# A helical minibinder at the surface of an ATPase

The starting design was an 84-residue minibinder that rested against an ATPase mainly through its first and third helices.

Target sequence: MAATDLSAPETTFVAEPGSHAATTTAVIAAPIENVWRAHVEPDLFVQWWGPAELTSRVETWEPTSGGSWRVVHIDPEGGEYGFRGVYHEVVPQERLIFTFEFEGMPGHVCLETHTFEAVEGGTRVTQHAVFQSVEDRDGMAESGMEAHAPVAMAQLQAVASSL

Starting binder: SEERFAGLSPKEKERERLKEMVVKIKRMQRLKIKPRSPEETEGMTEDELNEYFFENQTWGALPKISFYLGLMKKRVAELDEELQ

In silico complex, binder last:
């Protein structure tokens, strides 16, 4: 087998018409413990969660049931974009359940379930997002969620495979 | 600050806050897109620049921020109608 660069993970995005939900699935070429660390360690999380040109400040990070999280992204001109939520379940290397809210449009809360499974070639990550309405889900889809899901998975793979 | 919103009704404050966030998000999206030369955007207004970068580069912000952009624009349009 020839030595090759890691390729971007094949990423599947599903948003059924009329559903409140969207699901992203990818196999990350990294061990499950590394993929898990990339999700729960704040200094690793901010390396893949968001565009590279934004910097991140972690304000709160309590990845335990009932714990909260808050991250602020900062653009090069100093604009700040706050995101926050609450963890409902944290099962190491298996499942995260947490809420997500952008502070610029308060009252639009998304429930995310991320699952992790060791498979041939790495770790299967399934990210299931449930929105409060079909309208909110469709708005997310219209913002290019499907086109950008592979970018997020490639960034995750880069971080997790470098550990 | 809240001072720039003094004297506005709750719906007027919401509209102005959303308009400011829309402008901020669109400006942020431009930070990832550079024209091939300065002449490509010379003379454009702020609105023209925002539309140019939106149409010529589909992504430059976090997916989650871009999700809310459509909702914000729709809500501003609703508020514009209500406040006529």
């Amino acid at each position: 087998m020839a030595a090759t660069d890691l390729s971007a993970p094949e990423t599947t995005f599903v948003a059924e018409p009329g559903s409140h939900a969207a699901t992203t699935t990818a196999v990350i070429a990294a061990p499950i413990e590394n993929v898990w660390r990339a999700h729960v360690e704040p200094d690793l999380f901010v390396q893949w969660w968001g565009p590279a040109e934004l910097t991140s400040r972690v304000e709160t990070w309590e990845p335990t049931s009932g714990g909260s999280w808050r991250v602020v992204h900062i653009d090069p001109e100093g604009g700040e974009y706050g995101f926050r939520g609450v963890y409902h379940e944290v099962v190491p290397q298996e499942r995260l359940i947490f809420t997500f809210e952008f502070e610029g449009m308060p009252g639009h809360v998304c429930l995310e379930t991320h699952t992790f499974e060791a498979v041939e070639g790495g770790t299967r990550v399934t990210q299931h997002a449930v929105f409060q309405s079909v309208e909110d889900r469709d708005g997310m889809a219209e913002s290019g969620m499907e086109a950008h899901a592979p970018v997020a998975m490639a960034q995750l793979q880069a971080v997790a495979s470098s550990l | 600050s809240e001072e720039r919103f003094a004297g506005l009704s709750p719906k007027e404050k919401e509209r102005e806050r959303l308009k400011e966030m829309v402008v901020k998000i669109k400006r942020m999206q431009r930070l990832k897109i550079k024209p091939r030369s300065p002449e490509e955007t010379e003379g454009m207004t702020e609105d023209e620049l925002n539309e140019y970068f939106f149409e010529n580069q589909t992504w430059g912000a976090l997916p989650k921020i871009s999700f809310y952009l459509g909702l914000m624009k729709k809500r501003v349009a609703e508020l514009d109608e209500e406040l006529q």

Helix 1 ran from the target's G104 and M105, past Y81, to the acidic E53, D75 and E77. Helix 3 covered the target's aromatic W49, F83, F100 and F102, while the loop leading into it lay near target H148. All structures and effects described here were computed rather than measured, with each effect resting on a model's assessment of the predicted interface. Each variant was compared with the baseline, the best design up to that point.

## Helix 3 and the nonpolar surface

Substituting Y to V at position 68 was predicted to be neutral and was not kept. The tyrosine had lain against the target's F100, F102 and M105, whereas valine met F83 and F102 in a shifted pose. Binder I65 lost its aromatic neighbours, but binder K24 gained a salt bridge to target D75, so losses and gains may have balanced.

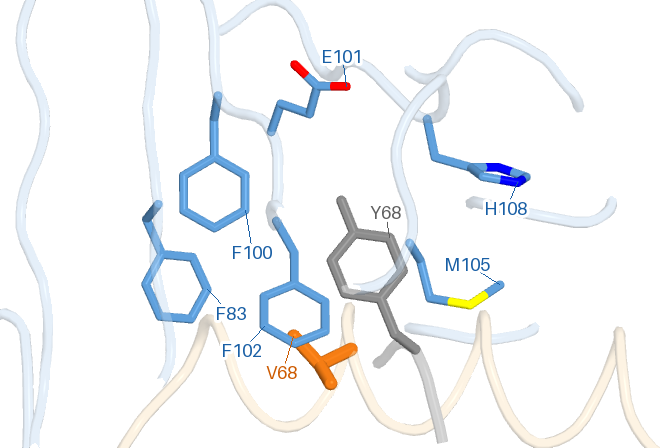
Y to V at position 68, with the old side chain gray, the new one orange, and target residues including F83, F100, F102 and M105 blue. The close-ups each come from a single predicted structure, whose polar contacts are dashed; the text follows the consensus of the predictions, so the two can differ.

With L to S at position 62, predicted affinity was essentially unchanged, and the baseline stood. Leucine had touched the target's P51 and L54. The serine variant could not be placed reliably, so its contacts offered no explanation.

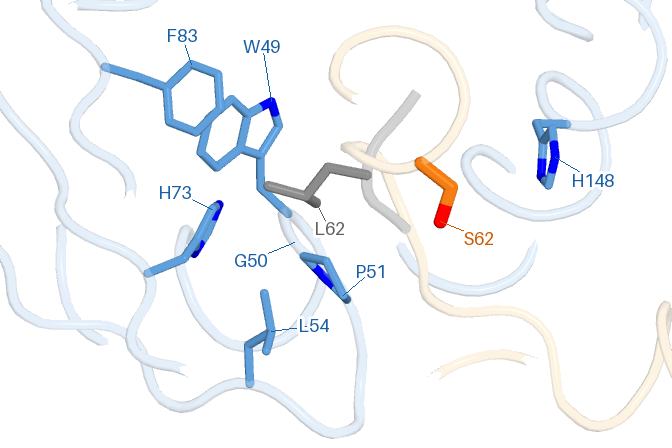
L to S at position 62, near target W49, P51 and L54.

## Helix 1 and its neighbours on helix 3

Together, R to I at position 17 and K to I at position 24 were predicted to diminish binding and were dropped. Binder R17 had hydrogen-bonded to the backbone of target G104, while K24 only grazed target G79 and Y81. An isoleucine side chain cannot form that bond, but the new pose was uncertain and neither substitution was tested alone.

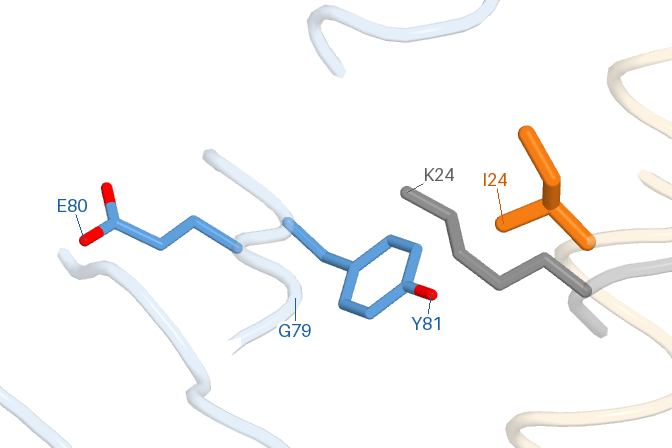
K to I at position 24, beside target G79, E80 and Y81.

Predicted affinity rose sharply with K to I at position 32, which entered the baseline. Lysine had formed a salt bridge with target E53. Isoleucine stayed against E53 and also reached the target's L54 and P76, while binder I25 gained contact with target Y81 and F102. Covering nonpolar surface was probably worth more here than pairing charges.

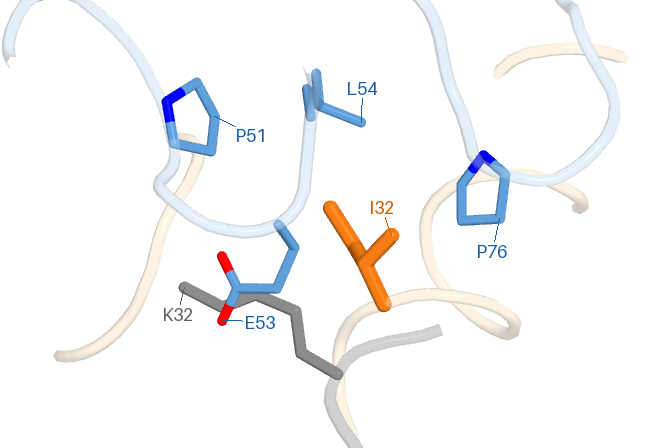
K to I at position 32, among target P51, E53, L54 and P76.

A variant combining I to V at position 32 with M to R at position 72 was predicted to be strongly deleterious and was discarded. Its pose was unresolved. Valine may have covered less of the target's L54 and P76, and arginine brought a charge where methionine had met target F102, G104 and M105. Either could have contributed.

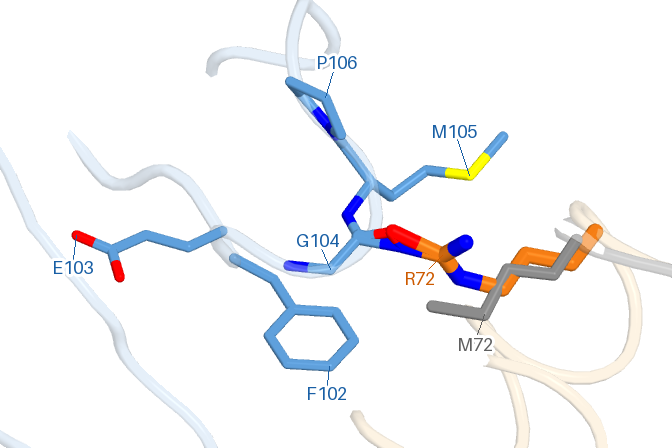
M to R at position 72, facing target F102, G104 and M105.

The substitution M to I at position 28 was expected to reduce affinity, so methionine stayed. It had spanned the target's L54, D75 and Y81. Isoleucine no longer reached D75, and binder K24 lost its hydrogen bond to the backbone of target E80. The longer, unbranched side chain apparently fitted better.

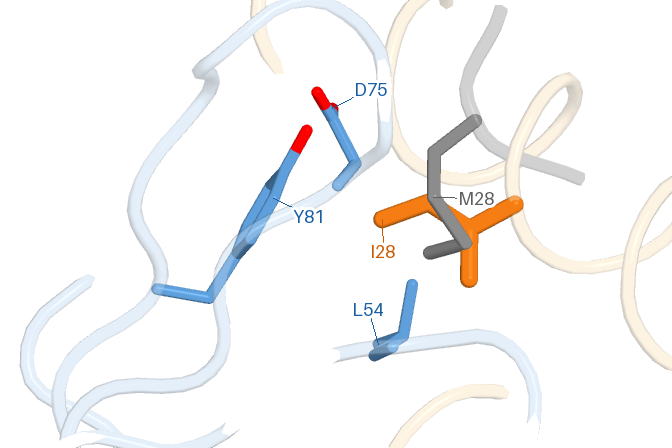
M to I at position 28, against target L54, D75 and Y81.

Predicted affinity fell with L to H at position 18, and leucine was retained. Both side chains touched target M105, but binder M72 lost contact with target F102. The more polar histidine was plausibly a poorer partner for this hydrophobic patch.

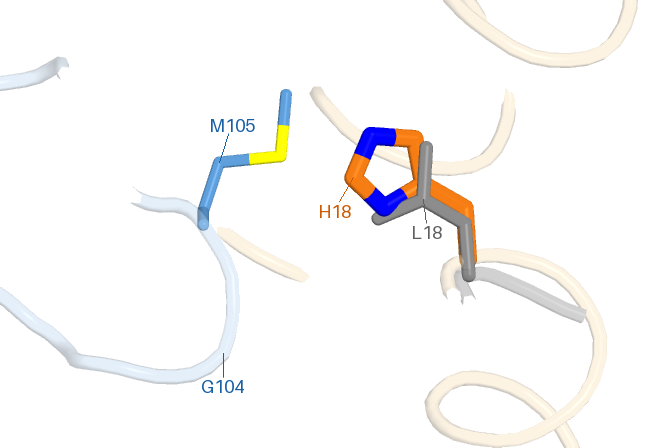
L to H at position 18, next to target G104 and M105.

Pairing R to Q at position 27 with Y to R at position 68 was predicted to diminish binding greatly, and neither was kept. Glutamine gave up the salt bridge to target E77, while arginine retained target M105 but lost F100 and F102. Since valine had been tolerated at position 68, a charge may have suited this site poorly, although the lost salt bridge could also have mattered.

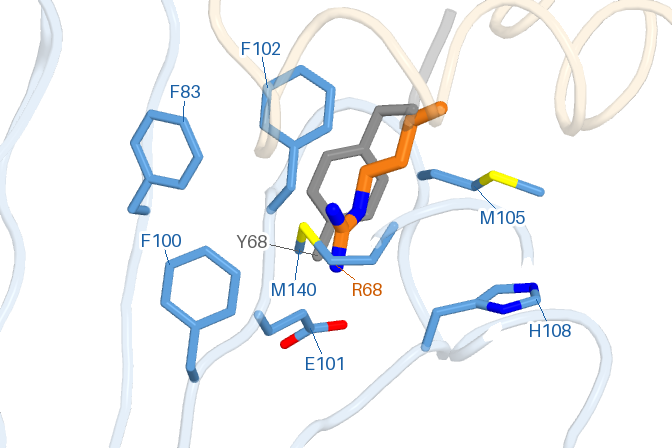
Y to R at position 68, with target F100, F102, M105 and H108.

Changing P to L at position 35 was predicted to be beneficial and was carried forward. Proline had made no lasting contact, and leucine only brushed target P76. However, binder R36 gained a salt bridge with target E53. Because proline disrupts helical hydrogen bonding, the effect may have come indirectly, through a better-formed helix 1.

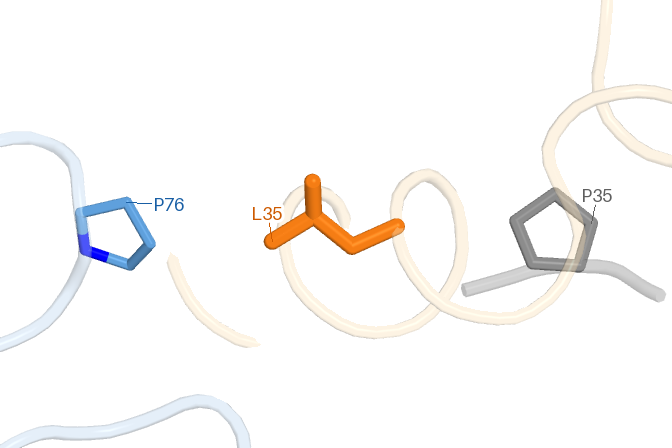
P to L at position 35, near target P76, with the old binder superimposed on the new pose.

The combination of M to Y at position 28 and F to V at position 67 was expected to reduce affinity and was set aside. Tyrosine touched target L54 as well as D75 and Y81, methionine's partners in this baseline. Valine lay against target M140 and S143 but lacked phenylalanine's reach to D136 and G139. Extra bulk at one site or lost coverage at the other could have been responsible.

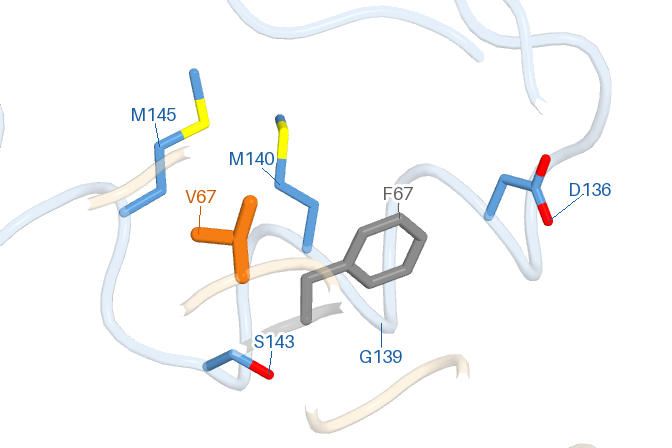
F to V at position 67, alongside target D136, G139, M140 and S143.

## The loop and the entrance to helix 3

Introducing K to R at position 24 with T to W at position 58 was predicted to be neutral, leaving the baseline in place. Arginine preserved lysine's hydrogen bonds to target E80 and Y81. In the loop, tryptophan merely skimmed target H148, much as threonine had, so its large ring apparently found little to cover.

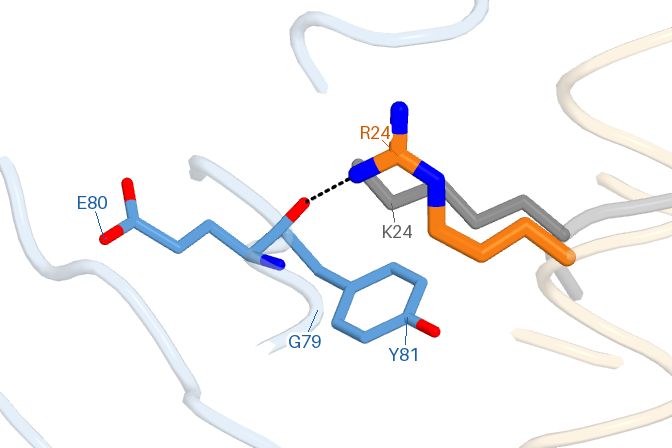
K to R at position 24, by target G79, E80 and Y81.

Jointly, W to T at position 59 and L to E at position 62 were predicted to boost binding, and both joined the baseline. Tryptophan had by then only a marginal hold on target H148 and V151, and threonine made no persistent contact. Glutamate kept target P51 but lost L54, while binder Y68 gained target H108. These contacts did not clearly explain the gain.

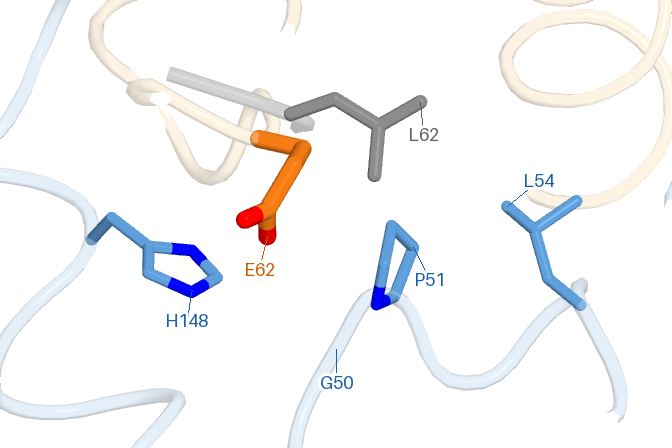
L to E at position 62, near target G50, P51, L54 and H148.

Predicted affinity held steady with T to A at position 58, which was not adopted. Threonine had rested on target A147 and alanine scarcely reached it, suggesting that this contact contributed little.

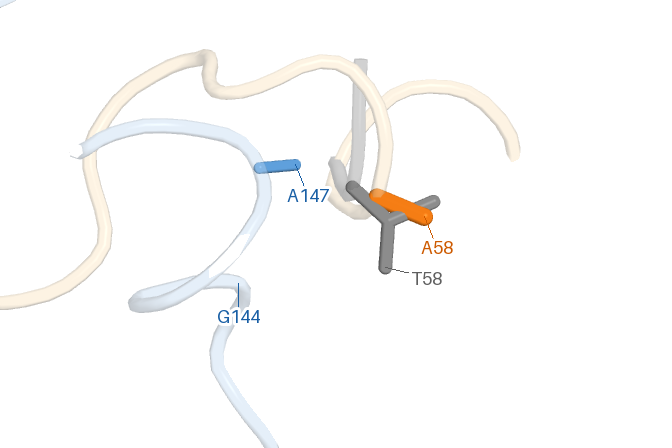
T to A at position 58, beside target G144 and A147.

A variant with Q to L at position 57 and P to I at position 63 was expected to enhance affinity greatly and became the baseline. Glutamine had only skirted target S143 and G144, whereas leucine settled against H148. Isoleucine kept proline's contacts with target M145 and H148 but shed S143 and G144. Nearby, binder F54, E55 and T58 gained contacts with target S143, H148 and V151, respectively. Nonpolar packing and a backbone freed from proline may both have helped, but their shares could not be separated.

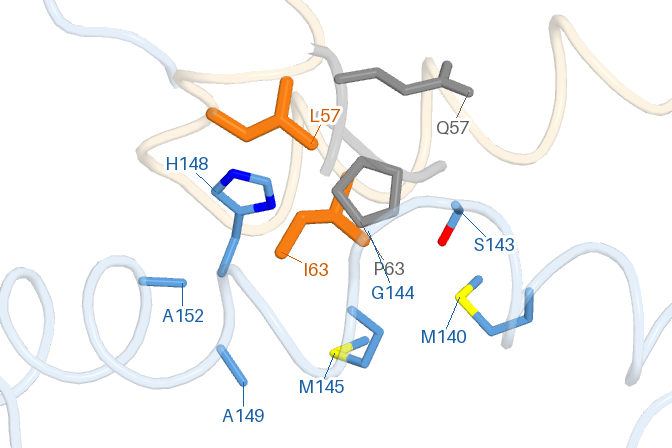
Q to L at position 57 and P to I at position 63, around target S143, G144, M145 and H148.

Combining M to V at position 28 with L to P at position 57 was predicted to be deleterious, and both were rejected. Valine lost target L54, and proline left target H148 for a glancing contact with A147. The pose shifted, and binder K24 lost its hydrogen bonds to target E80 and Y81. The shorter side chain, the stiffer loop or both may have unseated the binder.

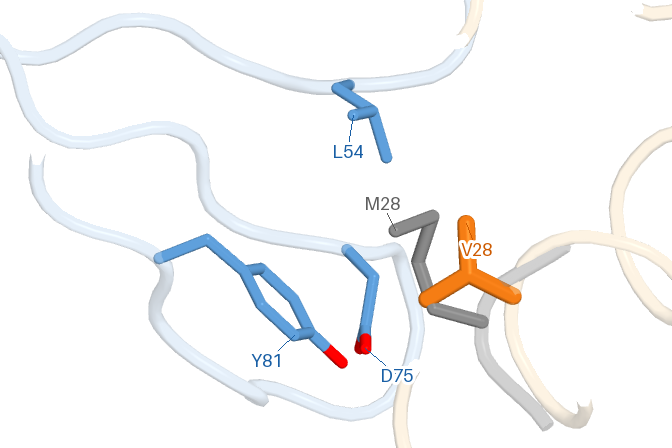
M to V at position 28, facing target L54, D75 and Y81.

The substitution A to H at position 61 left predicted affinity about level and was not retained. Histidine kept alanine's packing and backbone hydrogen bond with target W49, added the target's P51, L54, H73 and F83, and hydrogen-bonded to H73. The cost of burying a polar ring may have offset these additions.

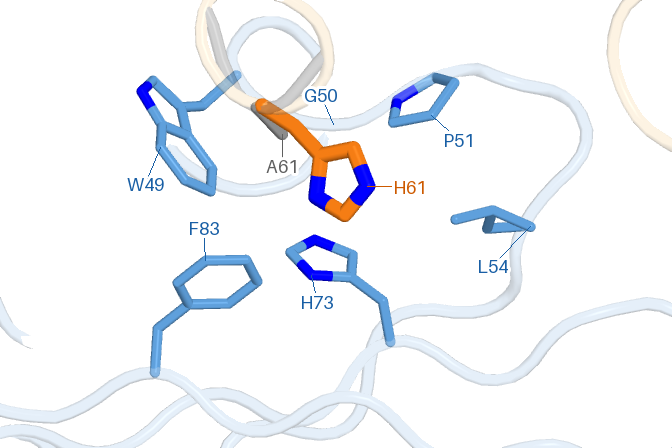
A to H at position 61, among target W49, P51, L54, H73 and F83.

Exchanging K to R at position 64 was predicted to be neutral, so lysine remained. Both residues lay along the target's W49, F100 and M140 and formed a salt bridge with E112. Either long, positively charged side chain seemed to serve.

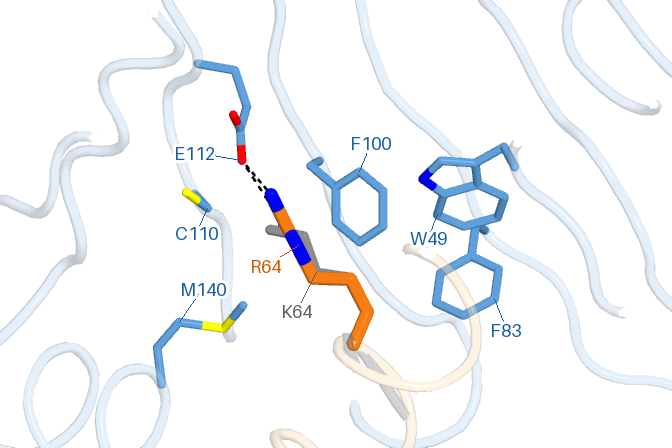
K to R at position 64, with target W49, F100, E112 and M140.

## The interface as a whole

The best design carried I32, L35, L57, T59, E62 and I63. Its interface was modelled with confidence, and its predicted affinity was far above that of the start.

Final binder: SEERFAGLSPKEKERERLKEMVVKIKRMQRLIIKLRSPEETEGMTEDELNEYFFENLTTGAEIKISFYLGLMKKRVAELDEELQ

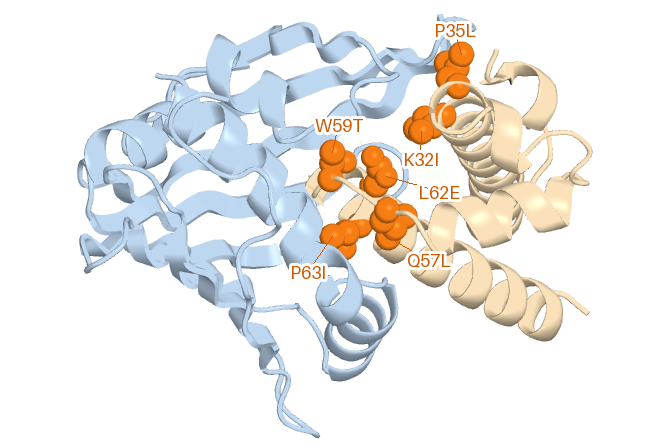
The whole final complex, with the target pale blue, the binder pale orange and side chains that differ from the start as orange spheres.

On helix 1, the predictions favored nonpolar side chains, even beside acidic target residues: isoleucine at position 32 against target P51, E53 and L54, methionine at 28 across target L54, D75 and Y81, and leucine over histidine at 18. They also preferred leucine to proline at 35. Around the loop, they favored leucine at 57 with isoleucine at 63, both against target H148, and threonine at 59 with glutamate at 62, each supported only as a pair.

On helix 3, the favored design set hydrophobic I65, F67, Y68, L71 and M72 against the target surface around F102, M105 and M140, with a long cation at position 64 for target E112. The predictions argued against isoleucine at 28 and, less certainly because the substitutions came in pairs, against arginine at 68 or 72, valine at 67 and proline at 57. Extra bulk at 58 or 61 brought no predicted advantage, even where it added contacts.